# Substitutions in a minibinder against an Rrf2 family regulator

The target was a bacterial Rrf2 family transcriptional regulator.

Target sequence: MNLTRAGEYAVRCVLFLSLHEPSEIVNRKKISAAMDIPSQFLSKIAQRLSRGGLIVITQGSKGGYQLLRAPEEITLLDVIECVEGDIGLNTCILRPESCARTPGCPVHEVWDKARNALRQVLRAADFATLAAREKHSDSS

Starting minibinder sequence: ESREDMVDDVFDYIFLNEAETFEQGKRYAREYIEKNLSHLSEKEREEIFQEVLRIAIENEFFPDANQ

Computed backbone of the complex, before any changes:
Amino acid sequence: MNLTRAGEYAVRCVLFLSLHEPSEIVNRKKISAAMDIPSQFLSKIAQRLSRGGLIVITQGSKGGYQLLRAPEEITLLDVIECVEGDIGLNTCILRPESCARTPGCPVHEVWDKARNALRQVLRAADFATLAAREKHSDSS
Amino acid sequence: ESREDMVDDVFDYIFLNEAETFEQGKRYAREYIEKNLSHLSEKEREEIFQEVLRIAIENEFFPDANQ
């Protein structure tokens, strides 16, 4: 399972914002350059993140993006699901009616366990911790 | 302000207005350019509009644009 380009760029965007002061509006050119995100794609992602309640977009020449929530309150799961939608791993998880075998299906039960395990890992990864690790890595 | 900055501002407007179709994207692009870039020549405004379209198609921002 691969993230789309939108998911990858959204994670980079939120990570970079998490490196700044909570009230700081970060210029989109700075985000684009620092995180290697095409500027127009960043504009699209920012709209999704704003609709999901993760960032605030400020218009104009002094505008940019800032986190709406503290980095410790934002998880990797929050960002990924905001942009990618629910993580299902298999059609029978997201659309149980698509498979007549879903009630009591042992393979469906494995997919459900795998999805829940994946979601737990992503939910445990907050952006305050990720940002702290990013700063540590850059110092090497 | 650079041409790249003006193109980015057009996309901000398009996405802020939640354009879902290529026609909606074009309408919002023209609206922004007419209202906010009137200091540019007609040729420059058209060049910006065409660059916006090219970028939108290349990045597949609107699924119906490839038809």
């Amino acid at each position: 399972m691969n993230l789309t380009r939108a998911g990858e760029y959204a994670v980079r965007c939120v990570l970079f914002l998490s490196l700044h002061e909570p009230s700081e509006i970060v210029n989109r050119k700075k985000i684009s350059a620092a995180m290697d995100i095409p500027s127009q794609f960043l504009s699209k992602i920012a709209q999704r993140l704003s609709r999901g309640g993760l960032i605030v977009i400020t218009q104009g020449s002094k505008g940019g993006y800032q986190l709406l929530r503290a980095p410790e309150e934002i998880t990797l799961l929050d960002v990924i699901e905001c942009v990618e939608g629910d993580i299902g791993l298999n059609t029978c998880i997201l659309r149980p009616e698509s498979c007549a075998r879903t009630p009591g299906c042992p393979v469906h039960e494995v997919w459900d366990k795998a999805r829940n395990a994946l979601r737990q890992v992503l939910r445990a990864a907050d952006f305050a911790t990720l940002a702290a690790r990013e700063k540590h890595s850059d110092s090497s | 302000e650079s041409r790249e900055d003006m193109v980015d501002d057009v996309f901000d407007y398009i996405f802020l207005n939640e354009a879902e179709t290529f026609e909606q994207g074009k309408r919002y692009a023209r609206e922004y350019i007419e209202k906010n870039l009137s200091h540019l020549s007609e040729k420059e405004r058209e060049e910006i509009f065409q660059e916006v379209l090219r970028i939108a198609i290349e990045n597949e921002f609107f699924p119906d644009a490839n038809q």

All structures and binding effects here were computed, and only experiments could confirm them.

## F11E

The first mutant put glutamate in place of F11, a residue in the binder's first helix that rested against target Q40. Predicted binding was weaker, so the starting design remained the template. The mutant could not be placed reliably on the target, probably because a charged group was a poor replacement for an aromatic packing surface.

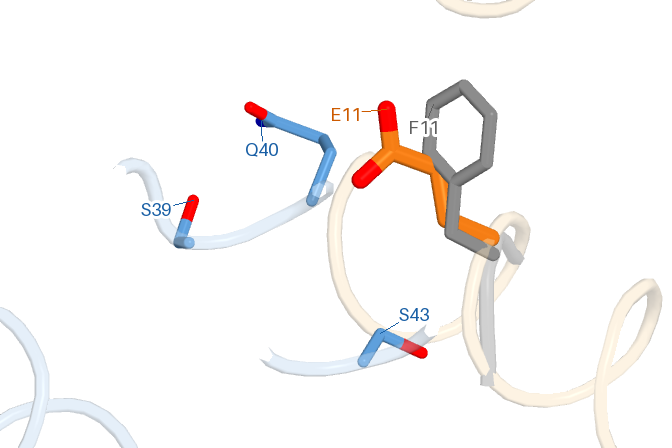
F11E laid onto the template's pose near target S39, Q40 and S43, with the old side chain in gray, the new one in orange and target residues in blue. These views use one predicted model apiece and draw its polar contacts as dashes; the discussion ignores those that don't recur across predictions.

## F61L

Binder F61, in a loop after the third helix, lay against target Q40, F41 and K44. Changing it to leucine gave a better predicted binder, which became the template.

L61 still packed against Q40 and F41, but met K44 through a backbone hydrogen bond. Binder E60 gained a salt bridge to target R5, while binder D8 and D9 lost their links to target S39 and R28, respectively. The smaller side chain may have let the loop settle more comfortably.

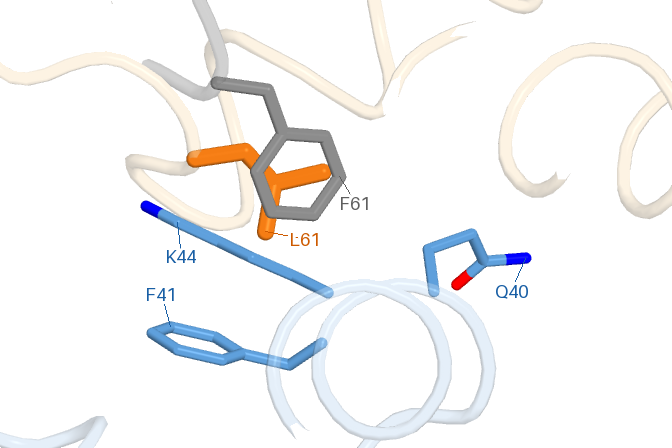
F61L with target Q40, F41 and K44.

## L16R/E20D

This mutant changed binder L16, which leaned on target Q47 from the first helix, and the loop residue E20, which grazed target R48. Predicted affinity was essentially unchanged, and neither substitution was kept. R16 still packed against Q47, plausibly using its hydrocarbon stem much as leucine had, while D20 made no lasting contact.

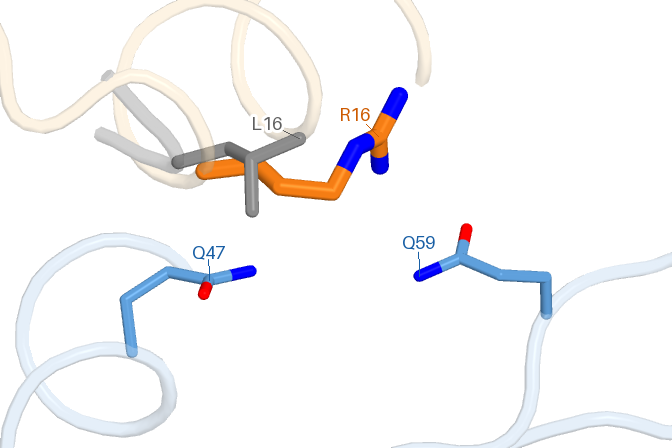
L16R with target Q47 and Q59.

## L16A/E18G

Here alanine replaced binder L16, the neighbor of target Q47, and glycine replaced E18, a loop residue that packed against target R51 and formed a salt bridge with it. Predicted affinity was higher, and both substitutions entered the template.

A16 only brushed Q47 and R51, and G18 hardly reached R51, so the contacts did not explain the gain. Glycine might have relaxed the loop, but neither substitution was tried alone and neither could be given the credit.

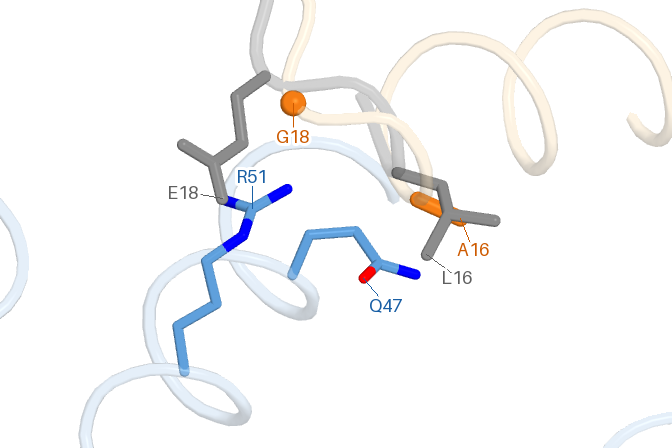
L16A/E18G with target Q47 and R51.

## D12N/L61K

In the first helix, binder D12 formed a salt bridge with target R28 and a hydrogen bond with S43, while binder L61 held the loop against target Q40, F41 and K44. Replacing them with asparagine and lysine made a far poorer predicted binder, and the template stayed.

No dependable bound arrangement emerged. Asparagine removed the charge that complemented R28, and lysine brought a positive charge near K44. Either or both could have been responsible.

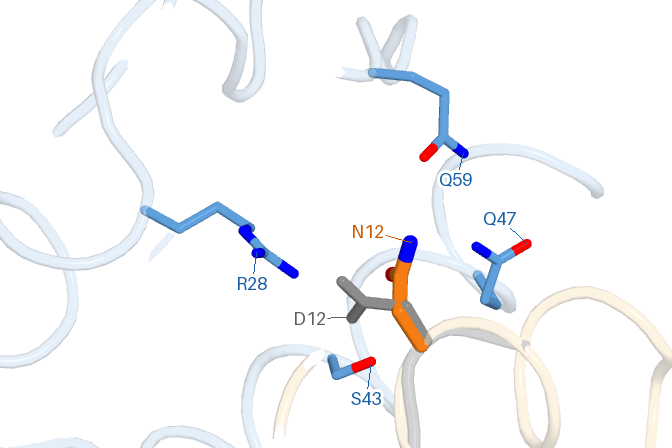
D12N laid onto the template's pose, with target R28, S43, Q47 and Q59.

## N59L

Binder N59, in the third helix, made only glancing contact with target R5, P38, Q40 and F41. With leucine there, predicted binding was much stronger, and this mutant became the template.

L59 packed against P38, and binder A16 gained a backbone hydrogen bond to target R51. Proline's ring offers a nonpolar surface, which leucine could probably cover without the cost of stripping water from a polar amide.

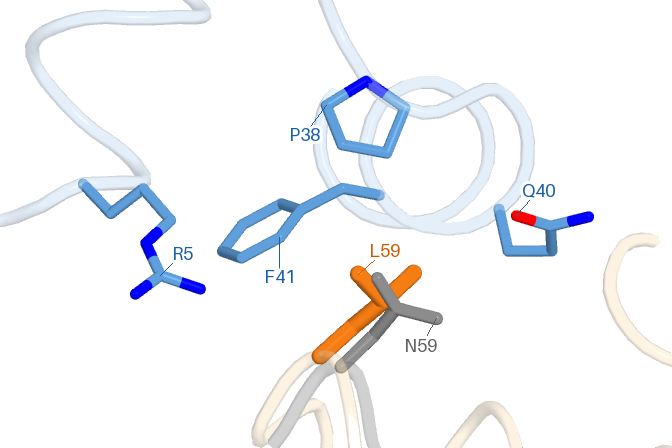
N59L with target R5, P38, Q40 and F41.

## L61F

This mutant restored phenylalanine at binder position 61, where leucine packed against target Q40 and F41 and made a backbone hydrogen bond to K44. Predicted affinity was far lower, so L61 was retained.

F61 packed against all three residues but lacked the hydrogen bond, and binder L59 shifted from target P38 to F41. The larger ring may have pushed L59 off its preferred surface, although leucine had also been favored at 61 before L59 was present.

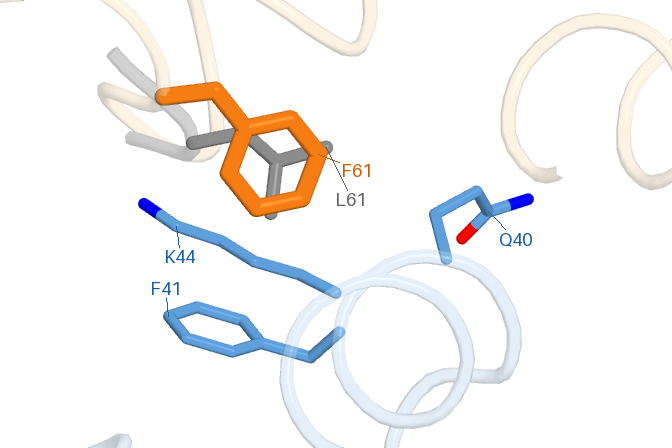
L61F with target Q40, F41 and K44.

## F11W

Binder F11, still lying against target Q40, was enlarged to tryptophan. The result was a poorer predicted binder and was set aside. W11 kept the Q40 contact and binder E60 gained a salt bridge to target R5, but the hydrogen bond between binder A16 and target R51 disappeared. The bulkier ring perhaps nudged the first helix out of position.

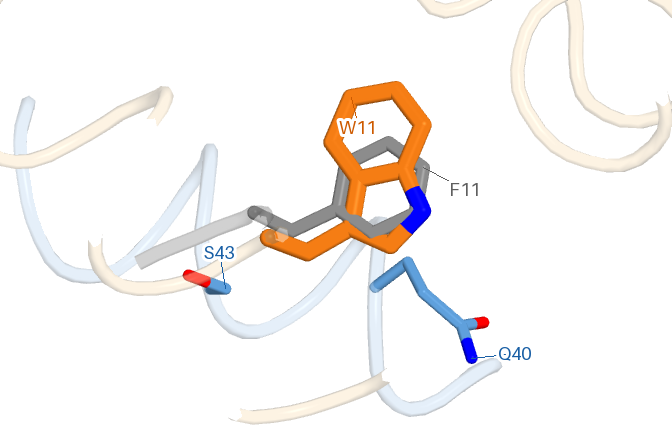
F11W with target Q40 and S43.

## L59M

Methionine replaced binder L59, which covered target P38. Predicted binding became much weaker, and the template kept leucine. M59 still touched P38 and added a backbone hydrogen bond to target R5, while binder A16 lost its bond to target R51. Hydrophobicity alone was apparently insufficient, and leucine's branched, less flexible shape may have fitted better.

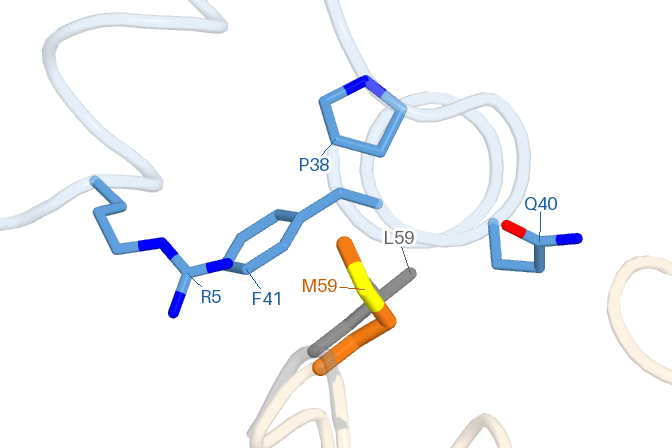
L59M with target R5, P38, Q40 and F41.

## L61V

Binder L61, in contact with target Q40, F41 and K44, was shortened to valine. This lowered predicted affinity and was not carried forward. V61 preserved the F41 packing and the backbone hydrogen bond to K44, but no longer packed against Q40, which binder L59 now contacted. Valine was probably too short to fill the same space.

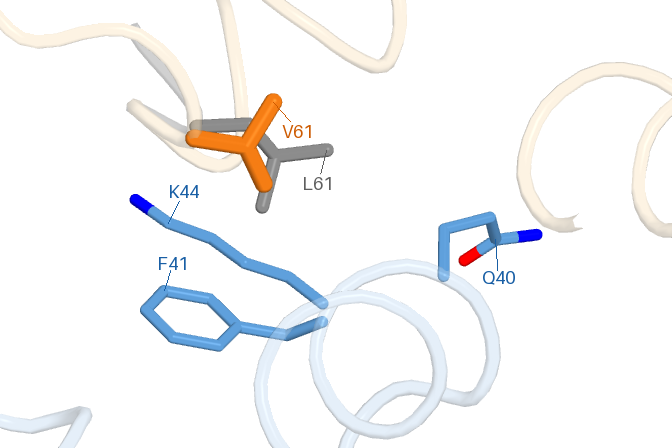
L61V with target Q40, F41 and K44.

## L59Q

This mutant exchanged binder L59, the partner of target P38, for glutamine. It was a much poorer predicted binder, leaving the template unchanged.

Q59 packed against P38 and formed a hydrogen bond to target Q40 and a backbone one to R5, while binder A16 lost its bond to target R51. The added bonds presumably did not repay the cost of putting an amide against a nonpolar patch, consistent with the original asparagine.

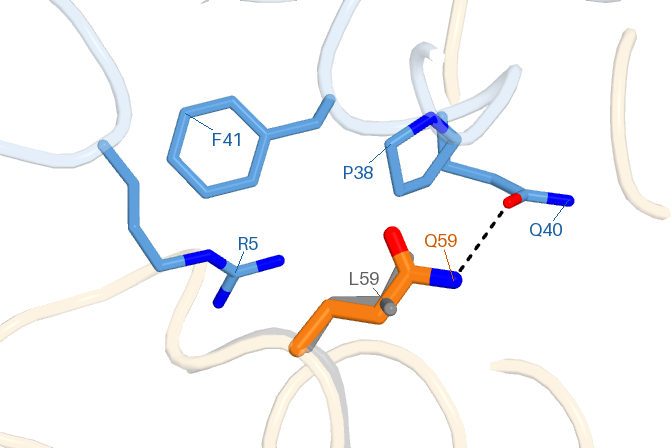
L59Q with target R5, P38, Q40 and F41.

## F11V/L59A

Two binder side chains were trimmed together: F11, which sat on target Q40, and L59, which sat on target P38. Predicted binding was far weaker, and the pair was discarded. The modelled complex was too uncertain for contacts to be read. Lost packing was the likely cause, though the two effects could not be separated.

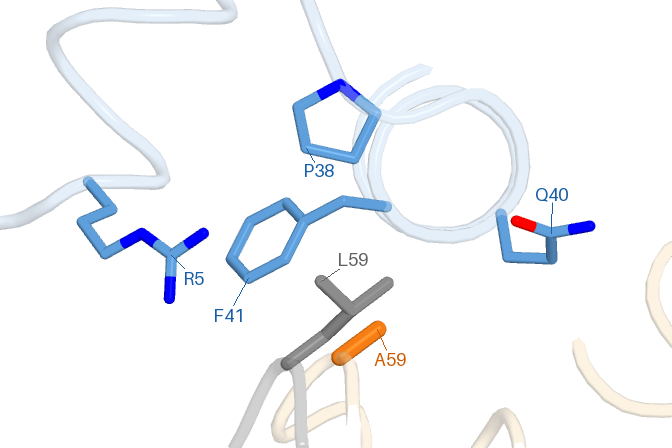
L59A with target R5, P38, Q40 and F41.

## F11Y

Tyrosine added a hydroxyl to binder F11, the ring facing target Q40. Predicted affinity stayed about level, and the template kept phenylalanine. Y11 also packed against Q40, suggesting that a single six-membered ring suited the site and the hydroxyl mattered little.

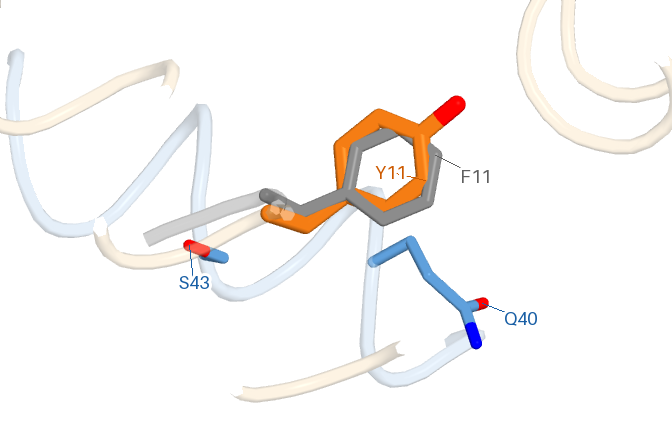
F11Y with target Q40 and S43.

## F15E

Binder F15 stretched from the first helix across target S43, K44 and Q47. Glutamate in its place gave much lower predicted affinity and was not adopted.

E15 touched the same residues, adding a salt bridge to K44 and a backbone hydrogen bond to target R51, which binder A16 lost. Binder D9 also paired with target R28, and binder L61 packed against K44. These gains did not account for the outcome. Losing the broad ring and partly burying a charge probably outweighed them.

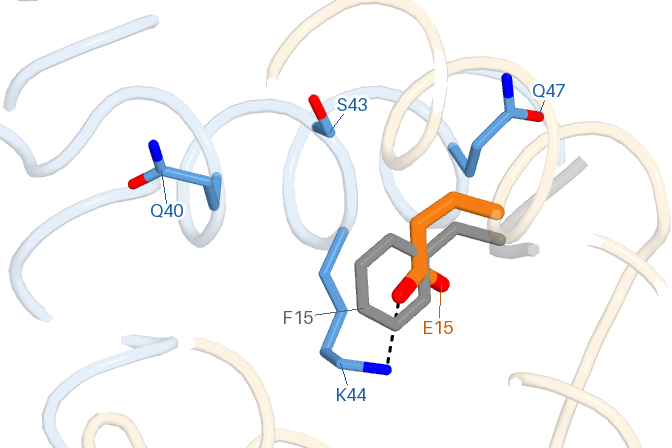
F15E with target Q40, S43, K44 and Q47.

## V7I/E58K

This mutant altered binder V7 in the first helix and E58 in the third, neither of which touched the target consistently. Predicted binding was much the same, so the template stood. I7 just reached target Q40 and K58 found no regular partner, suggesting that both positions were peripheral.

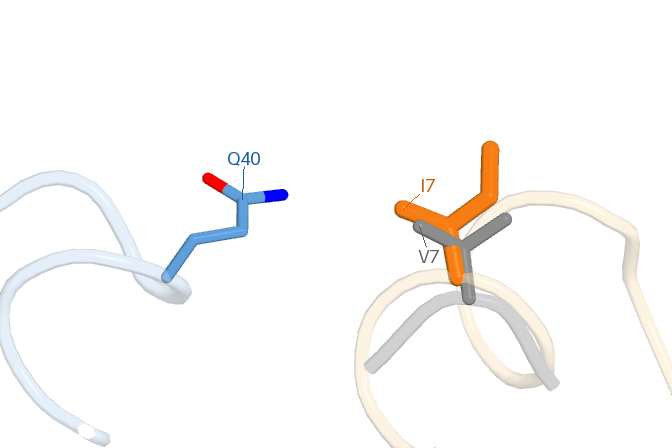
V7I with target Q40.

## F15M

Methionine took the place of binder F15, the ring spanning target S43, K44 and Q47. Predicted binding was weaker, and F15 stayed. M15 retained packing with S43 and K44 but not Q47, and binder A16 lost its hydrogen bond to target R51. A narrow nonpolar chain seemed to replace the ring only in part, though better than glutamate had.

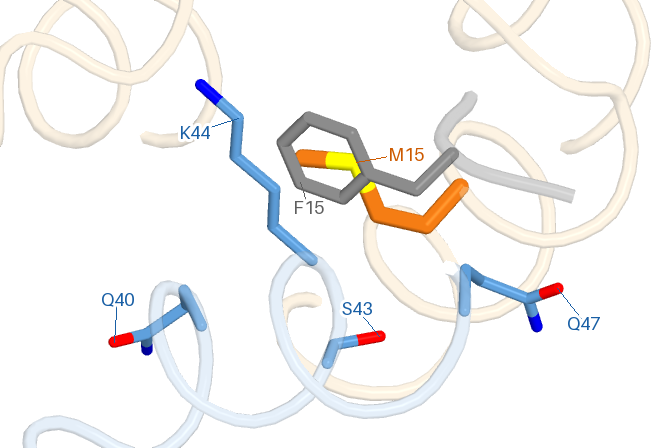
F15M with target Q40, S43, K44 and Q47.

## L16A/E18G/N59L/L61 combined: the design after all mutants

The best design carried L16A/E18G/N59L/F61L. It was a far better predicted binder than the start, with a confidently modelled interface.

Final sequence: ESREDMVDDVFDYIFANGAETFEQGKRYAREYIEKNLSHLSEKEREEIFQEVLRIAIELELFPDANQ

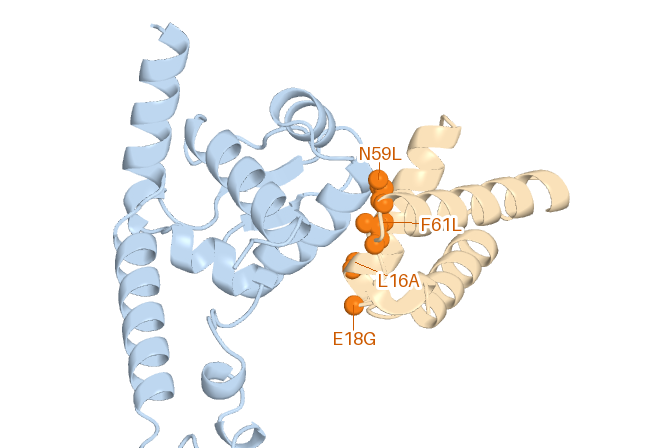
The whole final complex, with the target in pale blue, the binder in pale orange and side chains that differ from the start as orange spheres.

The predictions favored closely fitted nonpolar side chains along the target stretch from P38 to Q47. On the binder, that meant phenylalanine or tyrosine at 11 against target Q40, phenylalanine at 15 across S43, K44 and Q47, leucine at 59 on P38, and leucine at 61 on Q40 and F41. Binder A16 and G18 were favored as a pair.

Around this core, binder D5 and D12 formed salt bridges with target K29 and R28, respectively, binder D8 hydrogen-bonded to target S39 and Q40, and binder I55 packed against Q40. None of these was varied alone, so their individual importance remained uncertain.

The predictions argued against glutamate at binder positions 11 or 15, tryptophan at 11, methionine at 15 or 59, an amide at 59, and phenylalanine or valine at 61. Above all, they favored keeping a well-shaped hydrophobic contact over trading it for extra hydrogen bonds or salt bridges.